User: A leucine on a helix of the Mycothiol system anti-sigma-R factor, from Actinomycetota, sits amid the site this nanobody is modelled against.

Target: MKQLCQETLERAYLLLDGEGSPAERAEIQQHLEACSPCYERYGLNAEVKSLIARLQGATPCPDGLRLKISEMLQLR

Starting nanobody: QLQLVESGGGLVQAGGSLRLSCTASGSTGSAGWFRQGPGKEREFVAYISRSGGRTYYADSVKGRFTISRDNAKNTLYLQMNSLKSEDTAVYYCAARRSPDSVLAVWGKGTRVTVSS

Computed backbone of the complex, before any changes:
Amino acid sequence: MKQLCQETLERAYLLLDGEGSPAERAEIQQHLEACSPCYERYGLNAEVKSLIARLQGATPCPDGLRLKISEMLQLR
Amino acid sequence: QLQLVESGGGLVQAGGSLRLSCTASGSTGSAGWFRQGPGKEREFVAYISRSGGRTYYADSVKGRFTISRDNAKNTLYLQMNSLKSEDTAVYYCAARRSPDSVLAVWGKGTRVTVSS
Repeated sequence: MKQLCQETLERAYLLLDGEGSPAERAEIQQHLEACSPCYERYGLNAEVKSLIARLQGATPCPDGLRLKISEMLQLR
Repeated sequence: QLQLVESGGGLVQAGGSLRLSCTASGSTGSAGWFRQGPGKEREFVAYISRSGGRTYYADSVKGRFTISRDNAKNTLYLQMNSLKSEDTAVYYCAARRSPDSVLAVWGKGTRVTVSS
């Protein structure tokens, strides 16, 4: 696997669930997408899709829903 | 400067268990375990959030390995059960610095050898 794609993947695993800055998460997502041909060769496409979803702060339904509800109520 | 030191590696028979520890010199954010087997690229093993409330595992270790943390001791753990020869690797812990989320820091690794 290309070194850049390997490093990007390793960094992504530590940015799950809203960790890091929004700019850092966006950068990592772009690199993950650019590395898609490499990840496909290693059978990692499904795993990378799961990582991208979690990079954006997406969480299992109960916790993510509570966060969105709290934000909506505060905006009121 | 944040430093990570792994311990607990060794030789174990297939089907056995081993617990790895990773002690940080200070607070950390999210953290994880990675491993590199002979002639292989380093691969993801497990992730844990800063609070310890969220985890994520590679498919190859689900149900057998459990990541945990004790933030009062700045320590991460990897409980490895039902070990297989395929689990033979150098295991590395990695963690982000606490809340500033700068670069991840890596330990030097601890070697695990699973014999049949």

What surrounds that leucine?

Reply: It is target L14, part of a hydrophobic stretch from Y13 to L16 flanked by the acidic E10, D17, E19 and E24. All structures and binding changes here are computer predictions, not laboratory measurements. Numbering runs sequentially along each chain and follows no antibody scheme.

User: Binder T55 only grazes target R54. What does T55E do?

Reply: The swap is expected to reduce affinity, so the starting design remains the baseline, the best design so far. The mutant has no reliable pose, and so faint an original contact does not explain the loss.

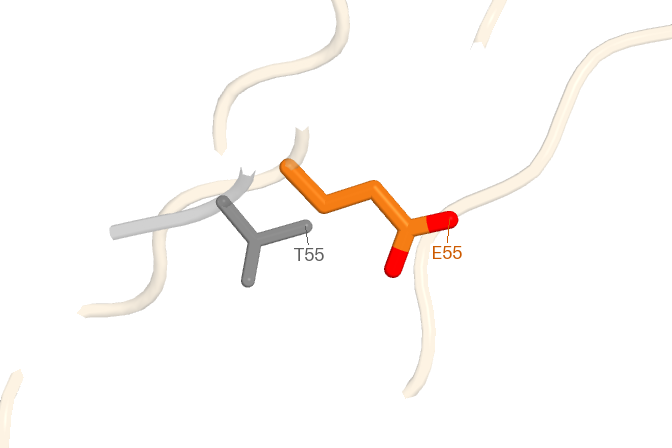
T55E has no target residue near enough to draw; close-ups show the old side chain in gray, the new in orange and target residues in blue. The close-ups each come from a single predicted structure, whose polar contacts are dashed; the text follows the consensus of the predictions, so the two can differ.

User: Binder G32 lies just within reach of target L14. How about G32L?

Reply: Predicted affinity falls, and the leucine cannot be placed with confidence. Although its chemistry matches target L14, there may be too little room for it.

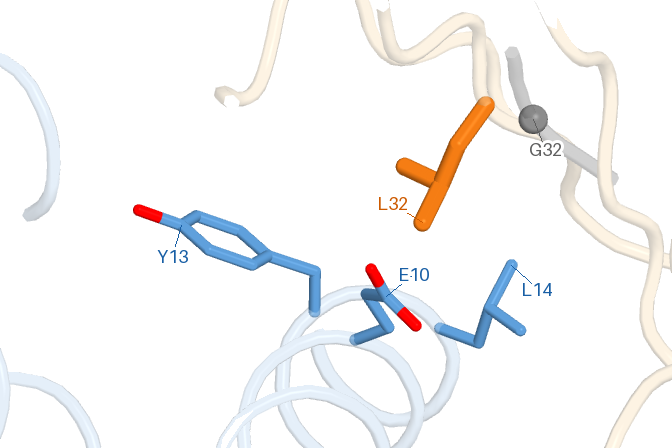
G32L with target E10, Y13 and L14.

User: And G32K, at that same glycine beside target L14?

Reply: Lysine is also expected to reduce affinity, with the pose again uncertain. Since a hydrophobic and a charged side chain both lose to glycine, size is the likelier problem.

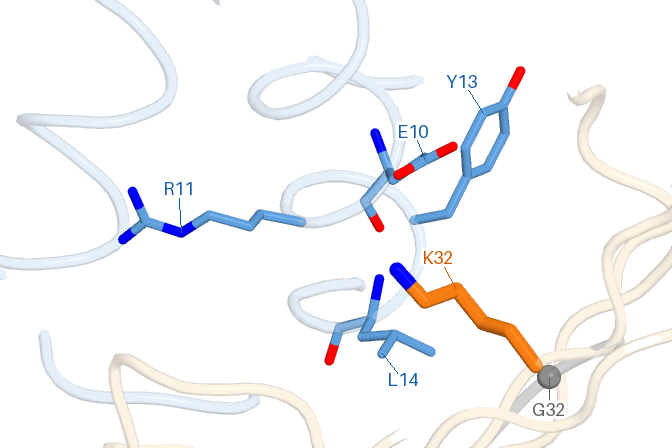
G32K overlaid on the baseline pose, with target E10, R11, Y13 and L14.

User: Binder S30 hydrogen-bonds to the backbone of target L14 and rests against E19. What about S30R?

Reply: This mutant is expected to bind more weakly, and its contacts are unresolved. Arginine could in principle pair with target E19, but is probably too long to reproduce serine's close polar contact.

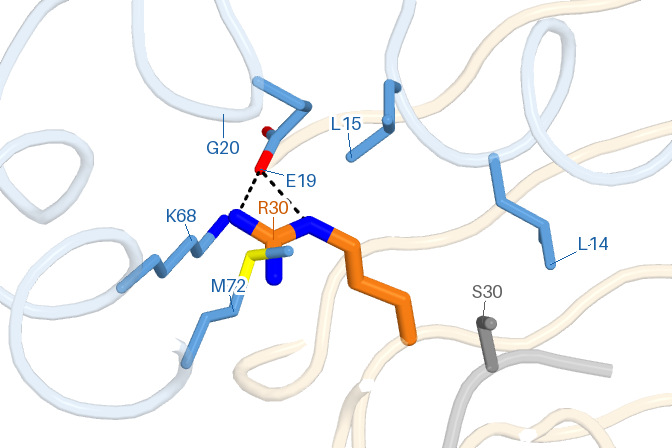
S30R with target residues including L14, L15, E19 and G20.

User: Binder A104 brushes target L14. What happens with A104V?

Reply: It is expected to enhance affinity and becomes the baseline. Valine packs against target L14, its extra methyl groups probably covering hydrophobic surface that alanine hardly reaches.

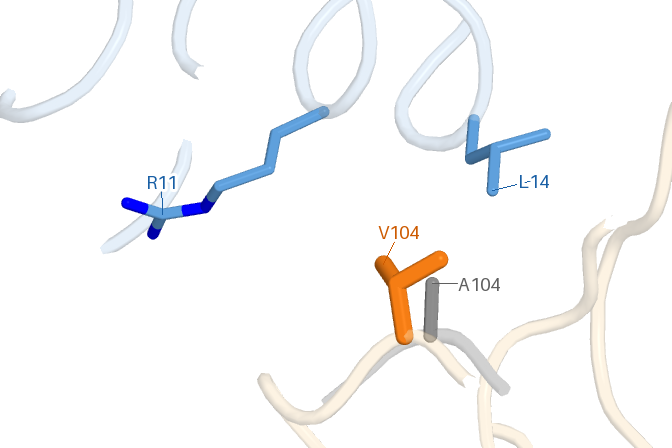
A104V with target R11 and L14.

User: Back at binder S30, with its bond to the target L14 backbone, what does S30E do?

Reply: A large drop in affinity is predicted, with no dependable pose. Glutamate likely gives up serine's compact fit while also bringing a negative charge next to target E19.

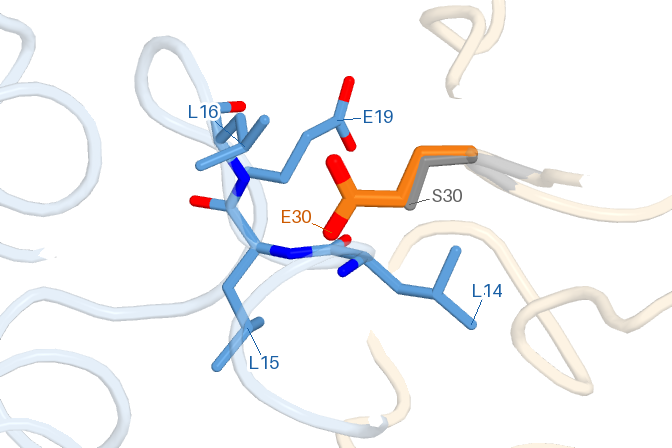
S30E overlaid on the baseline pose, with target L14, L15, L16 and E19.

User: Binder R96 lies against target L14 and L15 and forms a salt bridge with E24. How does R96L fare?

Reply: The swap is expected to enhance affinity, and it joins A104V in the baseline. Leucine loses the salt bridge but contacts target L14, L15 and E19. A compact hydrophobic side chain seems to suit these leucines better, and exposed salt bridges often contribute little because water competes for both charges.

Its neighbors adjust too. Binder S30 shifts its hydrogen bond from the target L14 backbone to E19, and binder Y47 shifts its own from the backbone of target L16 to that of D17. Binder F34 gains contact with target L14, while binder Y56 leaves target Y13.

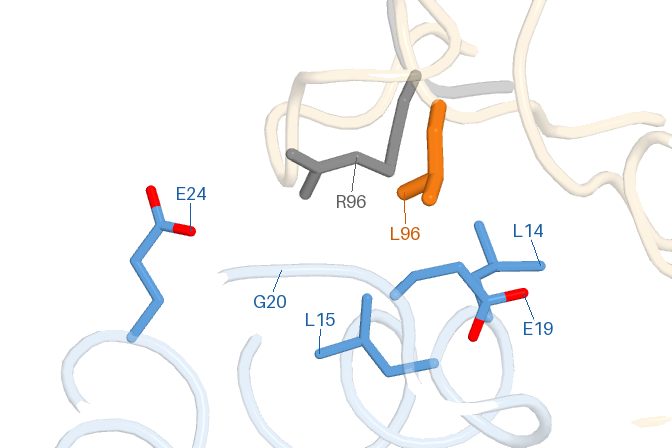
R96L with target L14, L15, E19, G20 and E24.

User: On this baseline, what does G32R do to the glycine skimming target L14?

Reply: Expected affinity drops sharply, and no clear pose emerges. Together with leucine and lysine, arginine suggests that the target sits too close here to admit a large side chain.

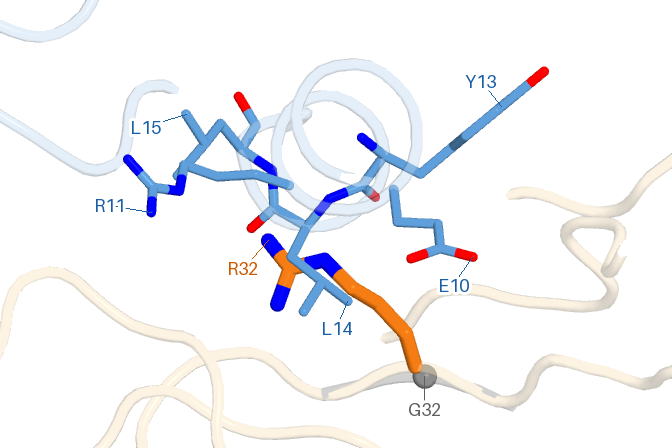
G32R overlaid on the baseline pose, with target E10, R11, Y13, L14 and L15.

User: Binder S30 now touches and hydrogen-bonds to target E19. What about S30Y?

Reply: It is expected to reduce affinity greatly, leaving the placement uncertain. Tyrosine retains a hydroxyl but carries it beyond a bulky ring, so it probably overshoots, as arginine and glutamate may.

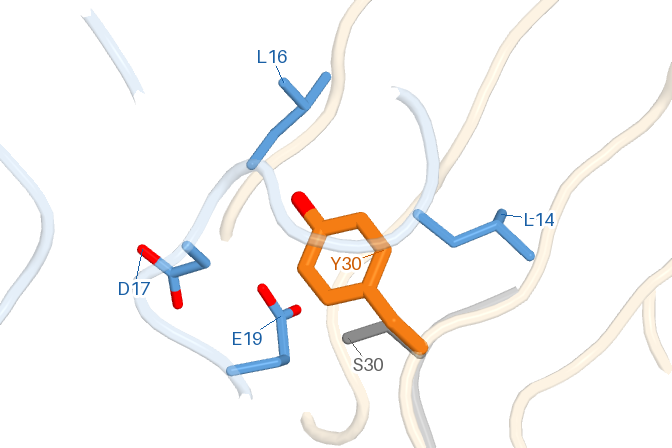
S30Y overlaid on the baseline pose, with target L14, L16, D17 and E19.

User: Binder V104 now nestles against target R11 and L14. What follows from V104E?

Reply: Much weaker binding is predicted, without a trustworthy pose. Target R11 offers an opposite charge, but stripping water from a carboxylate beside target L14 probably costs more than any pairing returns.

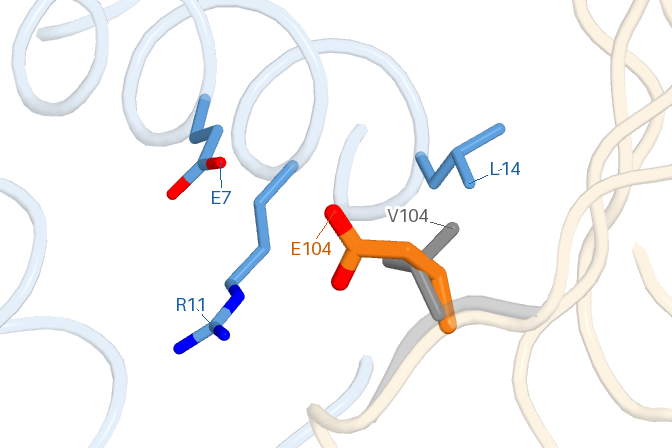
V104E overlaid on the baseline pose, with target E7, R11 and L14.

User: Binder S49 sits against target D17. And S49R?

Reply: That swap is expected to reduce affinity. Arginine keeps the contact and adds a salt bridge to target D17, so the contacts do not explain the result. Immobilizing a long, well-hydrated side chain may outweigh the attraction.

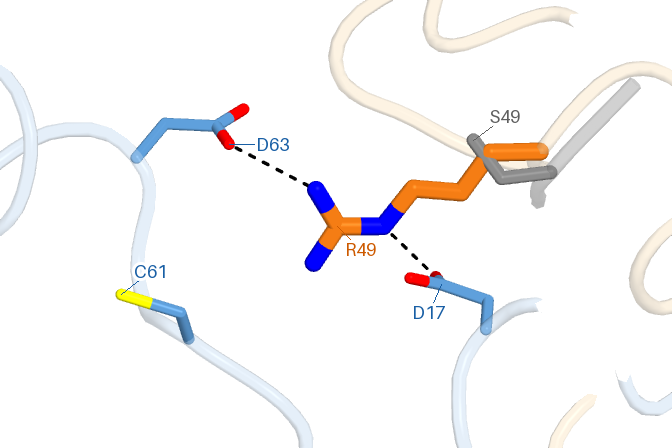
S49R with target D17, C61 and D63.

User: Binder D100 has no consistent contact with the target. What does D100G change?

Reply: Predicted affinity is essentially unchanged, and the swap is not kept. Glycine grazes target E19 and G20. Binder R54 trades packing against target D17 for a hydrogen bond to the L16 backbone, and binder S30 stops packing against target E19. These small shifts may cancel out.

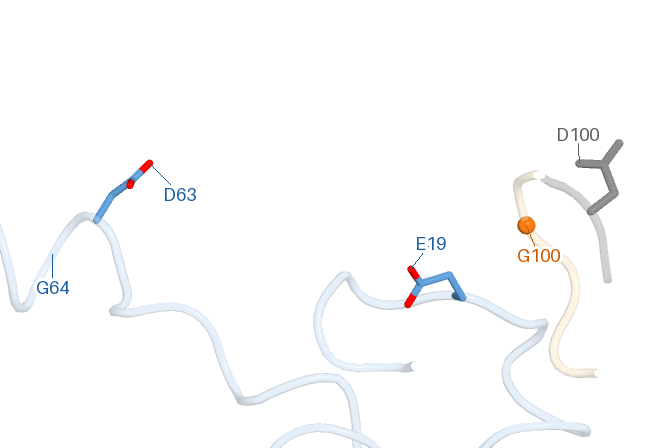
D100G with target E19, D63 and G64.

User: Binder L96 contacts target L14, L15 and E19. How about L96F?

Reply: Phenylalanine is expected to reduce affinity substantially, and its contacts cannot be assigned. Hydrophobicity alone seems insufficient: a broad, rigid ring may not fit where branched leucine does.

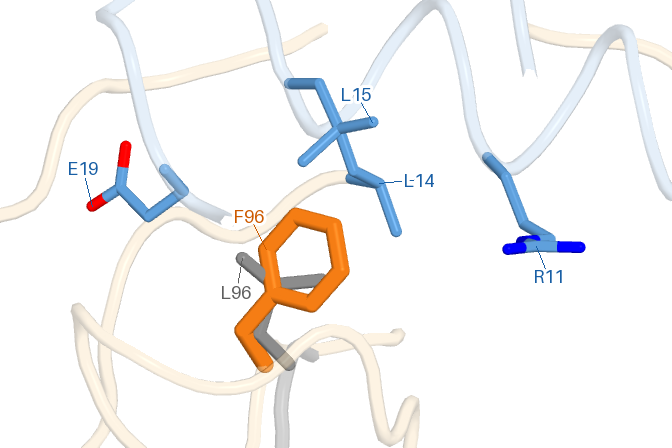
L96F with target R11, L14, L15 and E19.

User: Binder V102 leans on target L15 and E24. What does V102Q do?

Reply: The predictions show a steep loss of affinity. Glutamine touches target R11, E24 and I28 but no longer L15. A longer, polar side chain is probably a poor substitute for valine's compact hydrophobic fit.

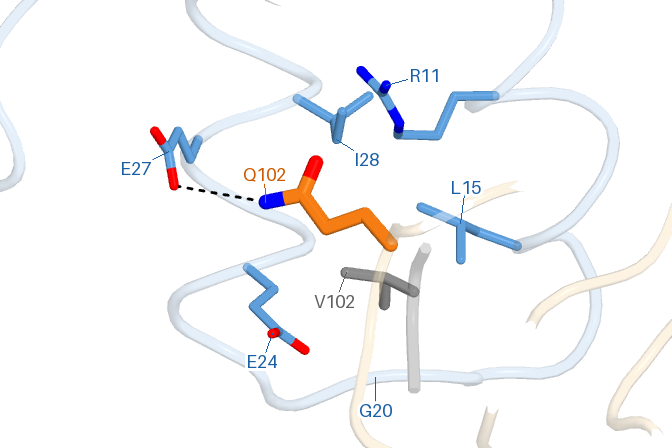
V102Q with target residues including R11, L15, E24 and I28.

User: What if V104A returns the valine against target R11 and L14 to alanine?

Reply: The reversal is expected to reduce affinity. Alanine again makes only glancing contact with target L14, which suggests that valine's added packing still matters alongside binder L96.

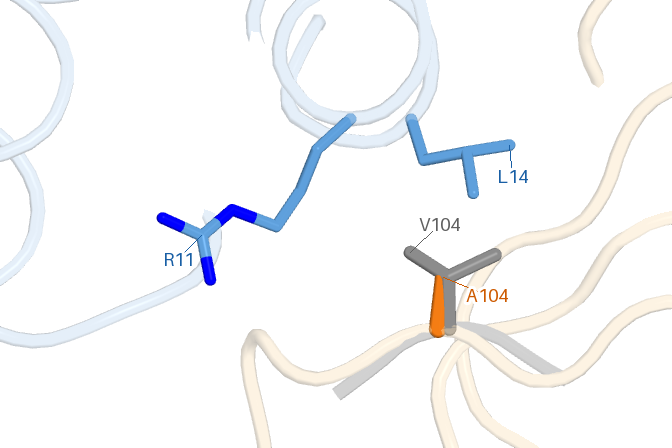
V104A with target R11 and L14.

User: And L96N, replacing the leucine that meets target L14, L15 and E19?

Reply: Computed affinity falls a long way, with no settled pose. Asparagine is close to leucine in size, so the likely trouble is its polar amide facing the target's leucines.

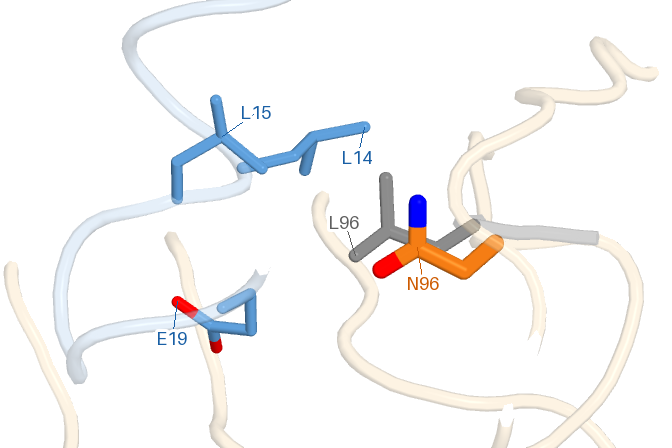
L96N overlaid on the baseline pose, with target L14, L15 and E19.

User: Returning to binder V102, against target L15 and E24, what about V102Y?

Reply: It is expected to reduce affinity severely. Yet tyrosine contacts target R11, L15, E24 and I28, and its backbone hydrogen-bonds to R11, so the contacts alone do not account for this. As with glutamine, a larger side chain may strain the loop's fit.

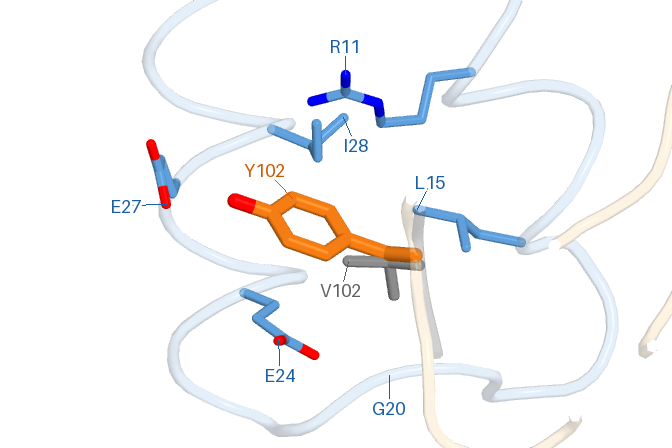
V102Y with target residues including R11, L15, E24 and I28.

User: Binder Y47 packs against target L14 and L16 and hydrogen-bonds to E19 and the D17 backbone. What happens with Y47A?

Reply: This swap is expected to enhance affinity and enters the baseline. Alanine only skims target Y13, L14 and L16. Binder S49 moves from target D17 to L16, and binder R54 exchanges packing against target D17 for a hydrogen bond to the L16 backbone. Binder V102 reaches target I28, while binder S30 loses its packing against target E19. Removing the ring may let the surrounding residues settle better, despite the bonds given up.

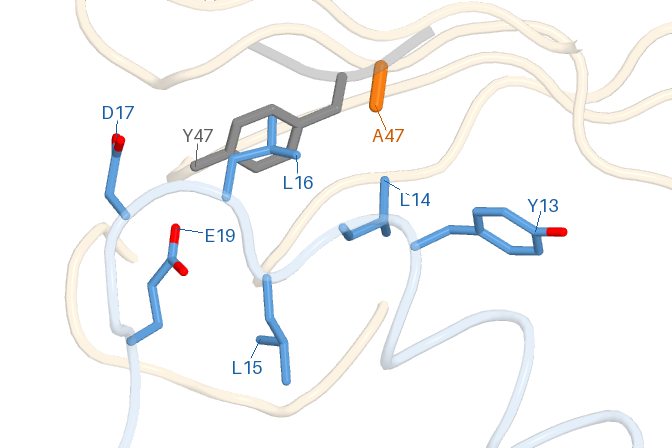
Y47A with target Y13 through D17 and E19.

User: Binder L96 still meets target L14, L15 and E19. What does L96R do now?

Reply: Restoring arginine is expected to reduce affinity. It keeps those contacts and forms salt bridges with target E19 and E24. Binder S30 and P99 also gain contacts with target E19, as does binder R54 with target D17. However, binder R54 loses its bond to the target L16 backbone, and binder V102 loses both its backbone bond to target R11 and its packing against L15. Those losses may outweigh the charge pairs.

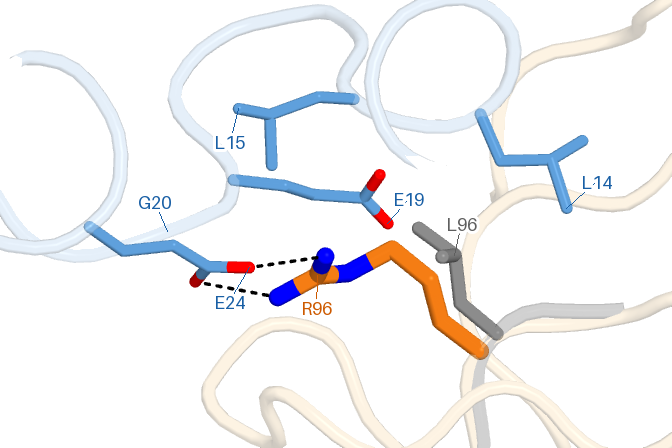
L96R with target L14, L15, E19, G20 and E24.

User: Which design comes out best overall?

Reply: The Y47A/R96L/A104V mutant, which has a confidently modelled interface and is expected to bind far better than the start.

Its sequence: QLQLVESGGGLVQAGGSLRLSCTASGSTGSAGWFRQGPGKEREFVAAISRSGGRTYYADSVKGRFTISRDNAKNTLYLQMNSLKSEDTAVYYCAALRSPDSVLVVWGKGTRVTVSS

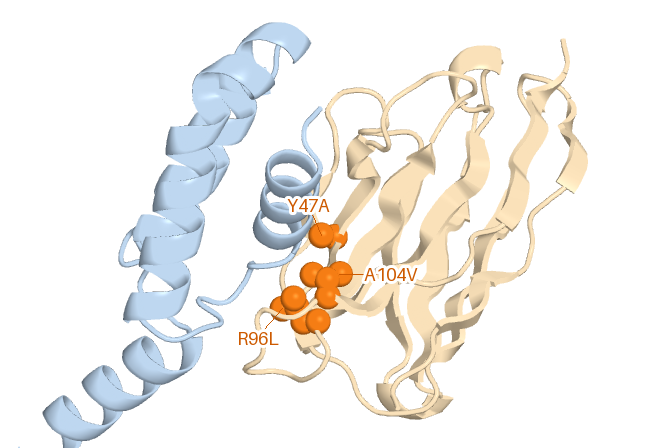
The final complex, with the target in pale blue, the binder in pale orange and the Y47A/R96L/A104V side chains as orange spheres.

User: So what does this target want from a binder?

Reply: The predictions favor close hydrophobic packing around target L14 and L15, supplied by leucine at binder position 96 and valines at 102 and 104. Aromatic residues extend the interface: binder F34 and F44 on target Y13, binder Y56 on target L16, and binder W106 on target E10. Among the polar contacts, binder R42 pairs with target E10, binder R54 pairs with target D17, and binder E41 bonds to the target M1 backbone. These aromatic and charged positions are never swapped, so their value is inferred from contacts alone.

Small residues are favored elsewhere on the binder: serine at 30 to hydrogen-bond with target E19, glycine at 32 and alanine at 47. The predictions disfavor bulk at those positions, aromatic rings at 96 or 102, and polar or charged replacements at 96, 102 or 104. Despite the site's acidic rim, they also prefer serine at 49 and leucine at 96 to arginines that form salt bridges.